TssJ is an outer-membrane lipoprotein of the type VI secretion system in Pseudomonadota. The site studied here spanned strands with exposed hydrophobic side chains, a helical stretch rich in aromatic residues, and neighbouring loops.

Target sequence: MRLRWIFVGLAAMSCLTGCGGAPSASPPTVVNLTIEATPDNNLTVDNKGAPLAIRVYQLAGAAGFNAAEFFPLYNDDDATLKTDLVHRDDFLLAPGASKSETIMPKDNVASIGVFGAYRGFQTAVWRVSFDVVPHKTIKVTVTAGHDGLVLKTDATGPK

The binder was a 120-residue nanobody, which began as: EVQLVESGGGVVQPGGSLRLSCAASGFTLRNAITYWYRQAAGIERELIASIFGESITAYVDSVKGRFTISRDNSENTMYLQMNSLRAEDTGLYYCAAEIFTPSSPGQDYWGQGTLVTVSS

Predicted starting complex, target first:
């Protein structure tokens, strides 16, 4: 003697996922980038600072950017960076000036590259790069100075 | 030979406008960084405006909103539109270009300047 339950309601439980709270969103990815030029940035032959053309690249990967030669990147960054190039922002930075950007990169951006068209590109540091941190806000400062770009990694906590 | 020739300077009343031109020869503006500088009597030249590519511009705070740098690459000519002119804008205005070669540092080329006088 075996009992078998016949309890098959054709109750499509409309698990109405209209229940309650919205899913918790991940924090946005944010980069607060500041680029600061020194007064002696990008010297002329008269030892005076000069404006510097800056490009801020949002990159799917930094390998192509970091391996590039100056002139291929300067003249044809699309062909040089190919699919690594997600977005480009251009500006001119006068000696002693600074510029800040808030970047909210898309999920396919792994790195930020900063390029400066230095007069002395053969000896100056004309590029730097850093990785984004997914779902976090990072603050990055780049100094554009006499010898090129310097990525500042200073501890900036309240003290 | 690289040459830059300014024109359009003159005397204007405060609040007035002038348009300066800089005709370039011996190179193409398209890939150069080009500038306007000014020099008041007794002081060093100061950078006031820059342009790169088609429309990438920068200005010093003292001219921002009053001056507009532009260029016409088909005419190989750069411009400075100066509005709301003030006495402190009086000076000699230079155009300049930074030209790169693959084997050389960027080099500056300068015009001879055009005089702007803002006086009542």
């Amino acid at each position: 003697m075996r009992l078998r339950w016949i309890f098959v309601g054709l109750a499509a439980m409309s698990c109405l996922t209209g229940c309650g709270g919205a899913p918790s969103a991940s924090p946005p990815t944010v980069v607060n980038l500041t680029i600061e030029a020194t007064p002696d940035n990008n010297l002329t032959v008269d030892n005076k600072g000069a404006p510097l053309a800056i490009r801020v690249y949002q990159l799917a990967g930094a390998a192509g950017f970091n391996a590039a030669e100056f002139f291929p990147l300067y003249n044809d960054d699309d062909a040089t960076l190919k699919t690594d190039l997600v977005h480009r922002d251009d500006f001119l930075l006068a000696p002693g000036a600074s510029k800040s950007e808030t970047i909210m990169p898309k999920d396919n951006v792994a790195s930020i590259g900063v390029f400066g068209a230095y007069r002395g590109f053969q000896t100056a540091v004309w590029r730097v790069s850093f990785d984004v941190v997914p779902h976090k806000t990072i603050k990055v400062t780049v100094t554009a100075g006499h010898d090129g770009l310097v990525l500042k990694t200073d501890a900036t906590g309240p003290k | 030979e690289v040459q830059l020739v300014e024109s359009g300077g003159g005397v204007v009343q405060p609040g007035g406008s002038l348009r300066l031109s800089c005709a370039a020869s011996g190179f193409t503006l398209r890939n150069a960084i080009t500038y306007w500088y000014r020099q008041a009597a007794g002081i060093e030249r100061e950078l006031i405006a820059s342009i790169f590519g088609e429309s990438i511009t920068a200005y010093v705070d003292s001219v921002k909103g009053r001056f507009t740098i532009s260029r016409d690459n088909s005419e190989n000519t750069m411009y400075l539109q100066m509005n709301s002119l003030r006495a402190e804008d009086t000076g000699l205005y230079y155009c300049a270009a930074e030209i790169f070669t693959p084997s050389s540092p960027g080099q500056d080329y300068w015009g001879q300047g055009t005089l702007v006088t803002v006086s009542s």

All structures and outcomes below were computed, so each verdict reflects a prediction and not a measured affinity. Residues are numbered sequentially along each chain, without an antibody numbering scheme.

In the starting model, the binder's CDR2 lay against the strands around target Leu92. In CDR3, Phe100 sat among the target's aromatic rings, while Glu98 and Asp108 formed salt bridges with target Arg119. Each mutant was made from the best binder so far, called the working design, and compared with it.

## Mutant 1: Thr101→Tyr/Gly106→Trp

The predicted effect of Thr101→Tyr/Gly106→Trp was weaker binding, and the pair was dropped. Thr101 had only grazed target Phe71 and Phe121, while Gly106 had made a backbone-to-backbone hydrogen bond with target Arg119. The mutant could not be placed reliably on the target. Two large rings may have crowded CDR3, but their effects could not be separated.

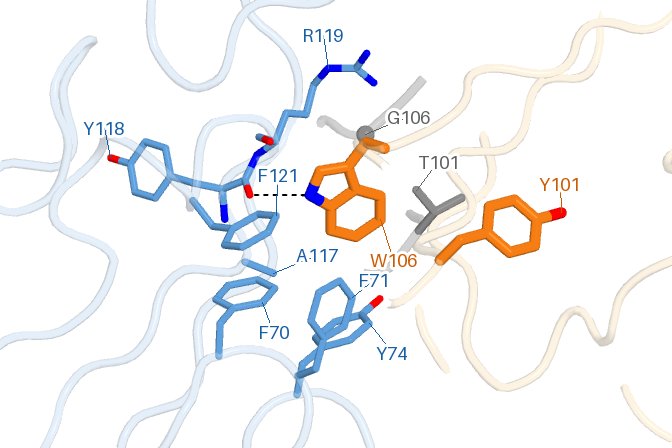
Thr101→Tyr/Gly106→Trp near target Phe71, Arg119 and Phe121, with old side chains in gray, new ones in orange and target residues in blue. Each close-up shows one of several predicted models, with close polar atoms joined by dashes; only those that persist from model to model count as bonds in the text.

## Mutant 2: Ser104→Gly

Ser104→Gly was predicted to have essentially no effect on binding to TssJ, so serine stayed. Both residues lay at the fringe of the interface, beside target Phe121 and Gln122. The backbone of binder Gly106 gained a hydrogen bond to target Arg119, without evident benefit.

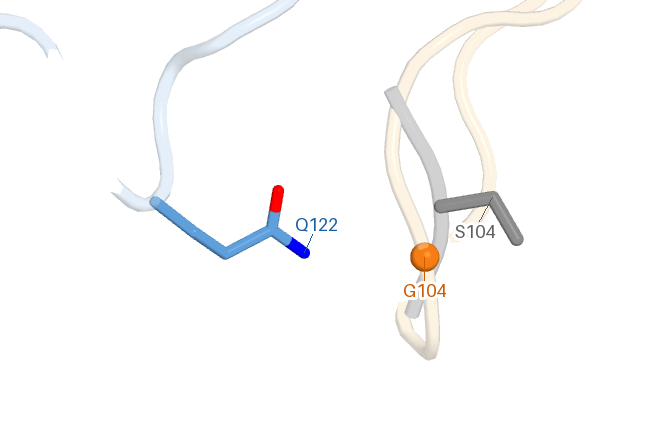
Ser104→Gly beside target Gln122.

## Mutant 3: Ser50→Arg/Asp108→Leu

For Ser50→Arg/Asp108→Leu, binding was expected to be weaker than the working design's, and neither edit was kept. Ser50 had lightly touched target Pro51 and Leu92, and Asp108 had paired with target Arg119. No trustworthy pose emerged. Leucine cannot form that salt bridge, and arginine put a long, charged side chain near a hydrophobic patch, so either edit could have been responsible.

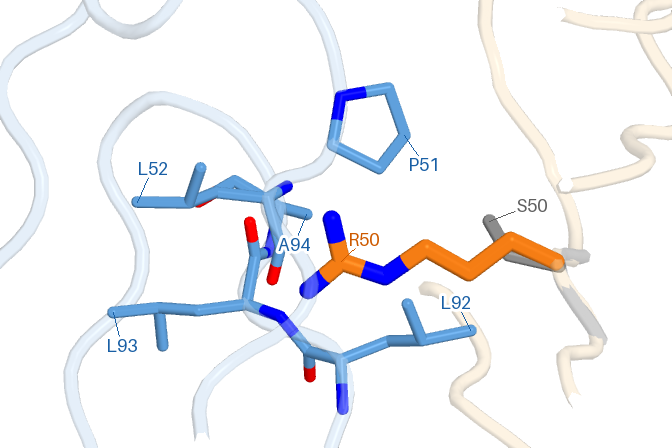
Ser50→Arg, laid onto the earlier design's pose, near target Pro51, Leu92 and Ala94.

## Mutant 4: Ile56→Ser

Compared with the working design, the binder carrying Ile56→Ser showed a gain in predicted affinity and replaced it. Isoleucine had rested against target Asp90 and Phe91. Serine kept the Phe91 contact and hydrogen-bonded to the backbone of target Leu92, while binder Phe52 traded contact with target Tyr74 for Asp90. An exposed strand backbone offers polar partners that a hydrocarbon cannot use, which probably favored the hydroxyl.

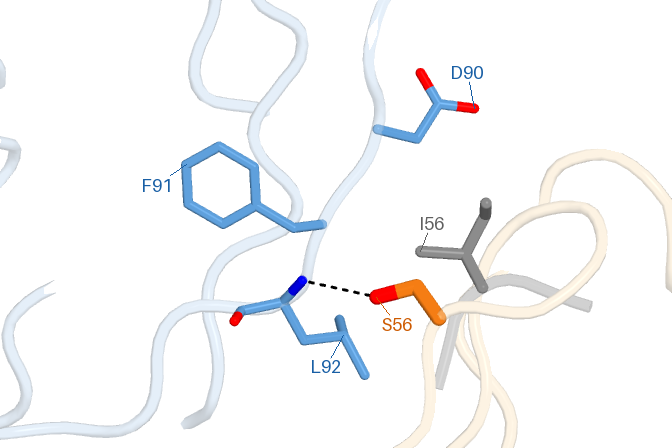
Ile56→Ser beside target Asp90, Phe91 and Leu92.

## Mutant 5: Glu98→Gln/Ser104→Thr

Predicted affinity for Glu98→Gln/Ser104→Thr stayed about the same, and the pair was set aside. Gln98 gave up the salt bridge to target Arg119 but hydrogen-bonded to that residue, to target Asn42 and to the backbone of target Ala117. Thr104 remained peripheral. Binder Ser103 gained a backbone hydrogen bond to target Gln122, while Phe100 lost contact with target Arg119. The gains and losses may have cancelled.

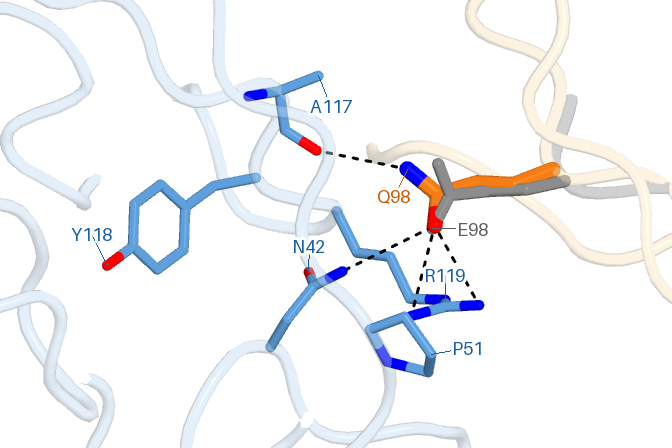
Glu98→Gln among target Asn42, Ala117 and Arg119.

## Mutant 6: Pro102→Leu/Gly106→Glu

With Pro102→Leu/Gly106→Glu, the binder's modelled hold on the target became far looser, and the mutant was discarded. Pro102 had leaned on target Phe71, and Gly106 had bonded to the backbone of target Arg119. The new pose was too uncertain to read. As in mutant 1, replacing the glycine may have disturbed that close backbone approach, although a second edit again clouded the cause.

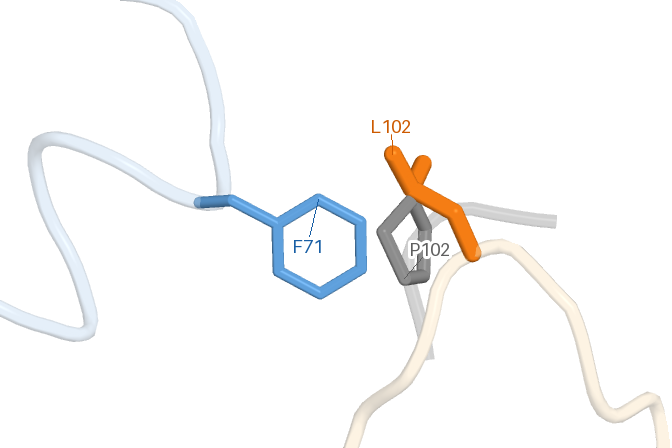
Pro102→Leu beside target Phe71.

## Mutant 7: Pro102→Tyr

The computed effect of Pro102→Tyr was neither stronger nor weaker binding, and proline was retained. Tyrosine lay against target Phe71 as proline had. Proline's rigid ring therefore seemed dispensable, which cast more suspicion on Gly106→Glu in mutant 6 without clearing the leucine.

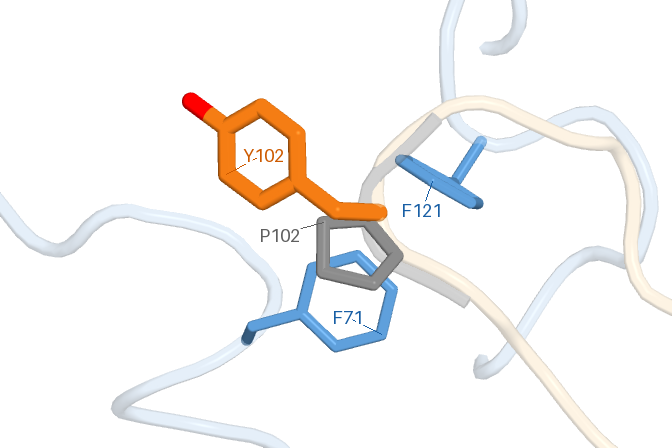
Pro102→Tyr near target Phe71 and Phe121.

## Mutant 8: Asn31→Tyr/Ser56→Gln

Asn31→Tyr/Ser56→Gln was computed to be favorable for binding, and both edits entered the working design. Tyr31 preserved the backbone hydrogen bond to target Tyr74 and added packing against it. Gln56 reached further than serine, bonding to the backbones of target Asp90 and Leu92 and lying along both residues and Phe91. Binder Glu98 also gained a hydrogen bond to target Asn42. Both edits added plausible contacts, so this comparison could not divide the credit.

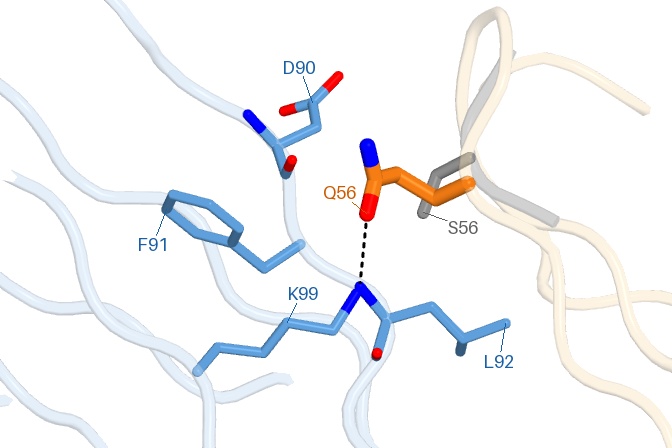
Ser56→Gln with target Asp90, Phe91, Leu92 and Lys99.

## Mutant 9: Ala58→Ile/Ser104→Glu

For Ala58→Ile/Ser104→Glu, binding was expected to be stronger than the working design's, and both edits were carried forward. Ala58 had scarcely reached target Leu92, whereas isoleucine nestled against target Pro51, Leu92 and Ala94. Glu104, like serine, only skimmed target Phe121 and Gln122. Better filling of the hydrophobic patch was the more visible explanation, though a contribution from the added charge could not be excluded.

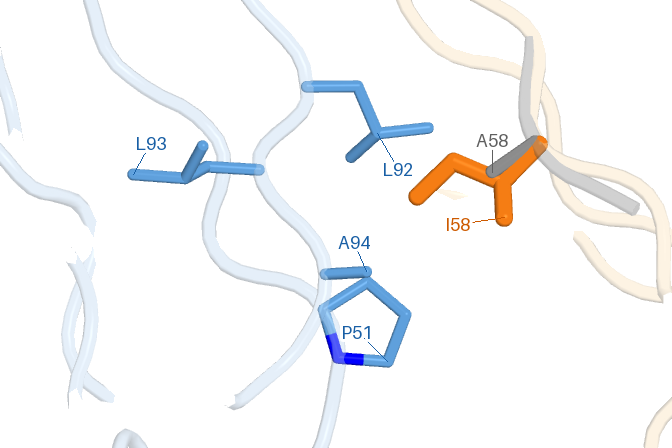
Ala58→Ile beside target Pro51, Leu92 and Ala94.

## Mutant 10: Thr101→Ser

Compared with the working design, the binder carrying Thr101→Ser showed no appreciable change in predicted affinity, so threonine stayed. Both residues made only marginal contact with target Phe71 and Phe121, suggesting that threonine's methyl group did little at the interface.

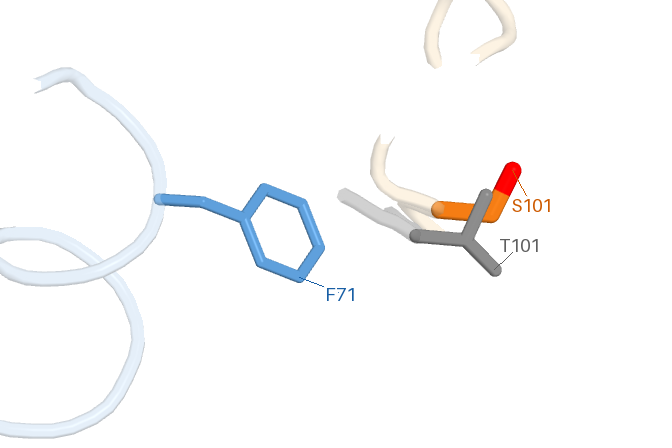
Thr101→Ser near target Phe71.

## Mutant 11: Gln56→Ser

Predicted affinity for Gln56→Ser went down, and glutamine was kept. Serine still touched target Phe91 and bonded to the Leu92 backbone. However, it lost the packing against target Asp90 and Leu92, along with a hydrogen bond that glutamine by now made to target Lys99. This reversal isolated position 56 and suggested that reach mattered as well as polarity.

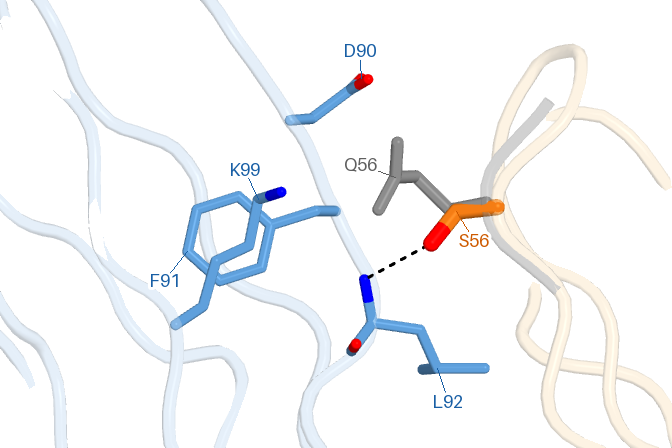
Gln56→Ser with target Asp90, Phe91, Leu92 and Lys99.

## Mutant 12: Gln56→Ile/Ile58→Val

With Gln56→Ile/Ile58→Val, the modelled hold on the target became much looser, and the pair was rejected. Ile56 still covered target Asp90, Phe91 and Leu92, but could not make glutamine's hydrogen bonds. The shorter Val58 kept target Leu92 and lost Pro51 and Ala94. Both losses probably contributed, in keeping with the earlier mutants at these positions.

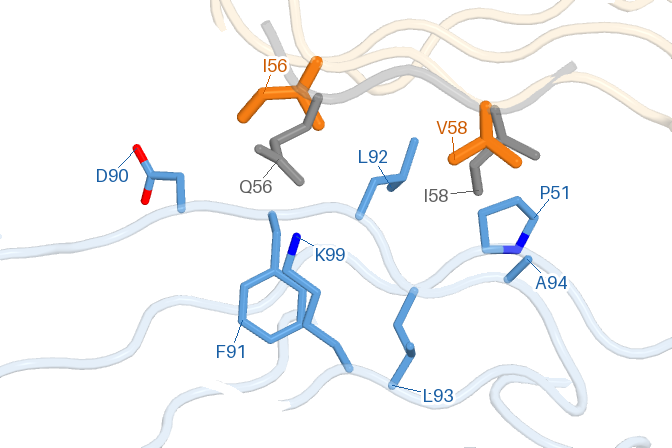
Gln56→Ile/Ile58→Val near target Pro51, Asp90, Leu92, Ala94 and Lys99.

## Mutant 13: Phe52→Ile/Phe100→Tyr

The predicted effect of Phe52→Ile/Phe100→Tyr was far weaker binding, so both phenylalanines stayed. Phe52 had covered target Ala53, Asp90, Phe91 and Leu92. Phe100 had been surrounded by target Phe70, Tyr74, Ala117, Tyr118, Arg119 and Phe121. The mutant gave no dependable pose. Isoleucine may have been a poor substitute for a flat ring, or tyrosine's hydroxyl may have been hard to accommodate in the aromatic pocket.

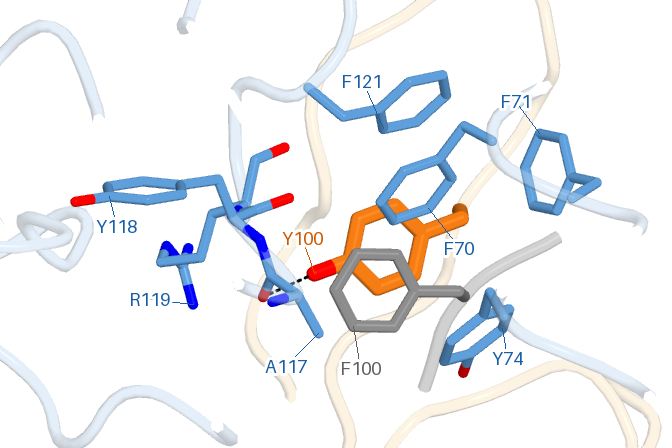
Phe100→Tyr among target Phe70, Tyr74, Tyr118 and Phe121.

## Mutant 14: Phe52→Trp/Phe100→Trp

Phe52→Trp/Phe100→Trp was predicted to be strongly unfavorable and was not adopted. Trp52 kept the old contacts and added target Ile54, while Trp100 exchanged target Tyr74 for Phe71. Meanwhile, binder Gln56 lost both its packing and its hydrogen bond with target Leu92. The larger rings may have shifted CDR2 against the strand, so that adding bulk cost a neighbour its fit.

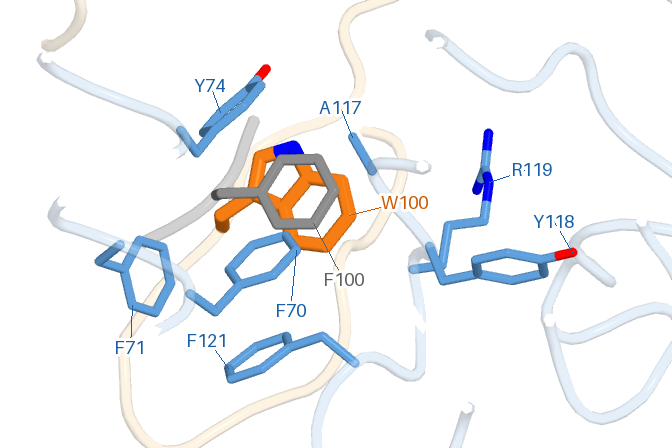
Phe100→Trp among target Phe70, Phe71, Tyr74 and Phe121.

## Mutant 15: Tyr35→Phe/Gly53→Glu

For Tyr35→Phe/Gly53→Glu, binding was expected to be weaker than the working design's, and neither edit was kept. Phe35 still met target Pro51 but lacked tyrosine's hydrogen bond to target Arg119. Gly53 had only brushed target Asp90. Glutamate formed a salt bridge with target Arg55, yet also pressed against the like-charged Asp90, and binder Gln56 again lost its contacts with target Leu92. Together, these costs apparently outweighed the new salt bridge.

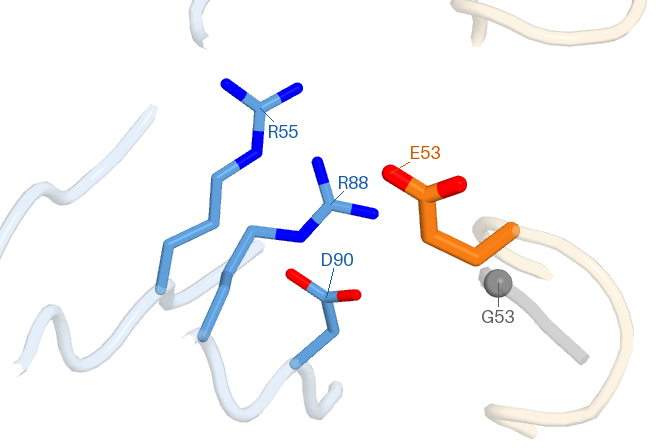
Gly53→Glu near target Arg55, Arg88 and Asp90.

## The resulting design

The best design overall carried Asn31→Tyr/Ile56→Gln/Ala58→Ile/Ser104→Glu. It was predicted to bind far better than the starting nanobody, and its interface was modelled with confidence.

Final sequence: EVQLVESGGGVVQPGGSLRLSCAASGFTLRYAITYWYRQAAGIERELIASIFGESQTIYVDSVKGRFTISRDNSENTMYLQMNSLRAEDTGLYYCAAEIFTPSEPGQDYWGQGTLVTVSS

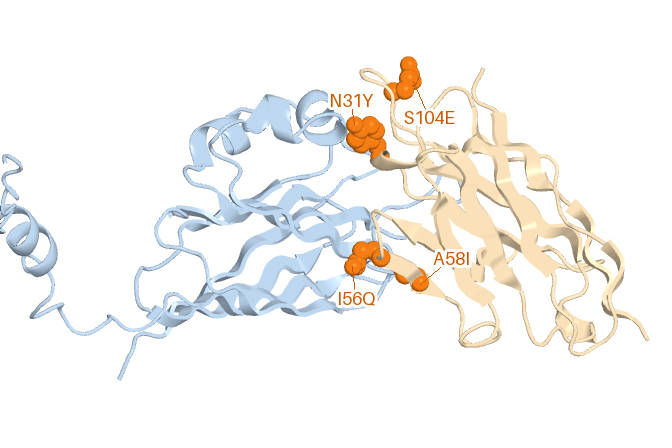
The whole final complex, with the target in pale blue, the binder in pale orange and side chains that differ from the start as orange spheres.

Along the target's Asp90 to Leu92 strand, the predictions favored a polar side chain with reach at binder position 56. Single edits ranked glutamine above serine, and serine above isoleucine. Paired edits gave less direct support for isoleucine at 58, filling the patch of target Pro51, Leu92 and Ala94, and for tyrosine at 31, against target Tyr74. Binder positions 101, 102 and 104 tolerated some substitution.

The predictions also favored keeping phenylalanine at 52 over the strands and at 100 in the aromatic pocket. Around target Arg119, they favored the hydroxyl of Tyr35, glycine at 106, an acid at 108, and either glutamate or glutamine at 98. The changes to avoid, all inferred from paired edits, were reshaping the two phenylalanines, giving position 106 a side chain, removing polar partners of target Arg119, and placing a negative charge against target Asp90.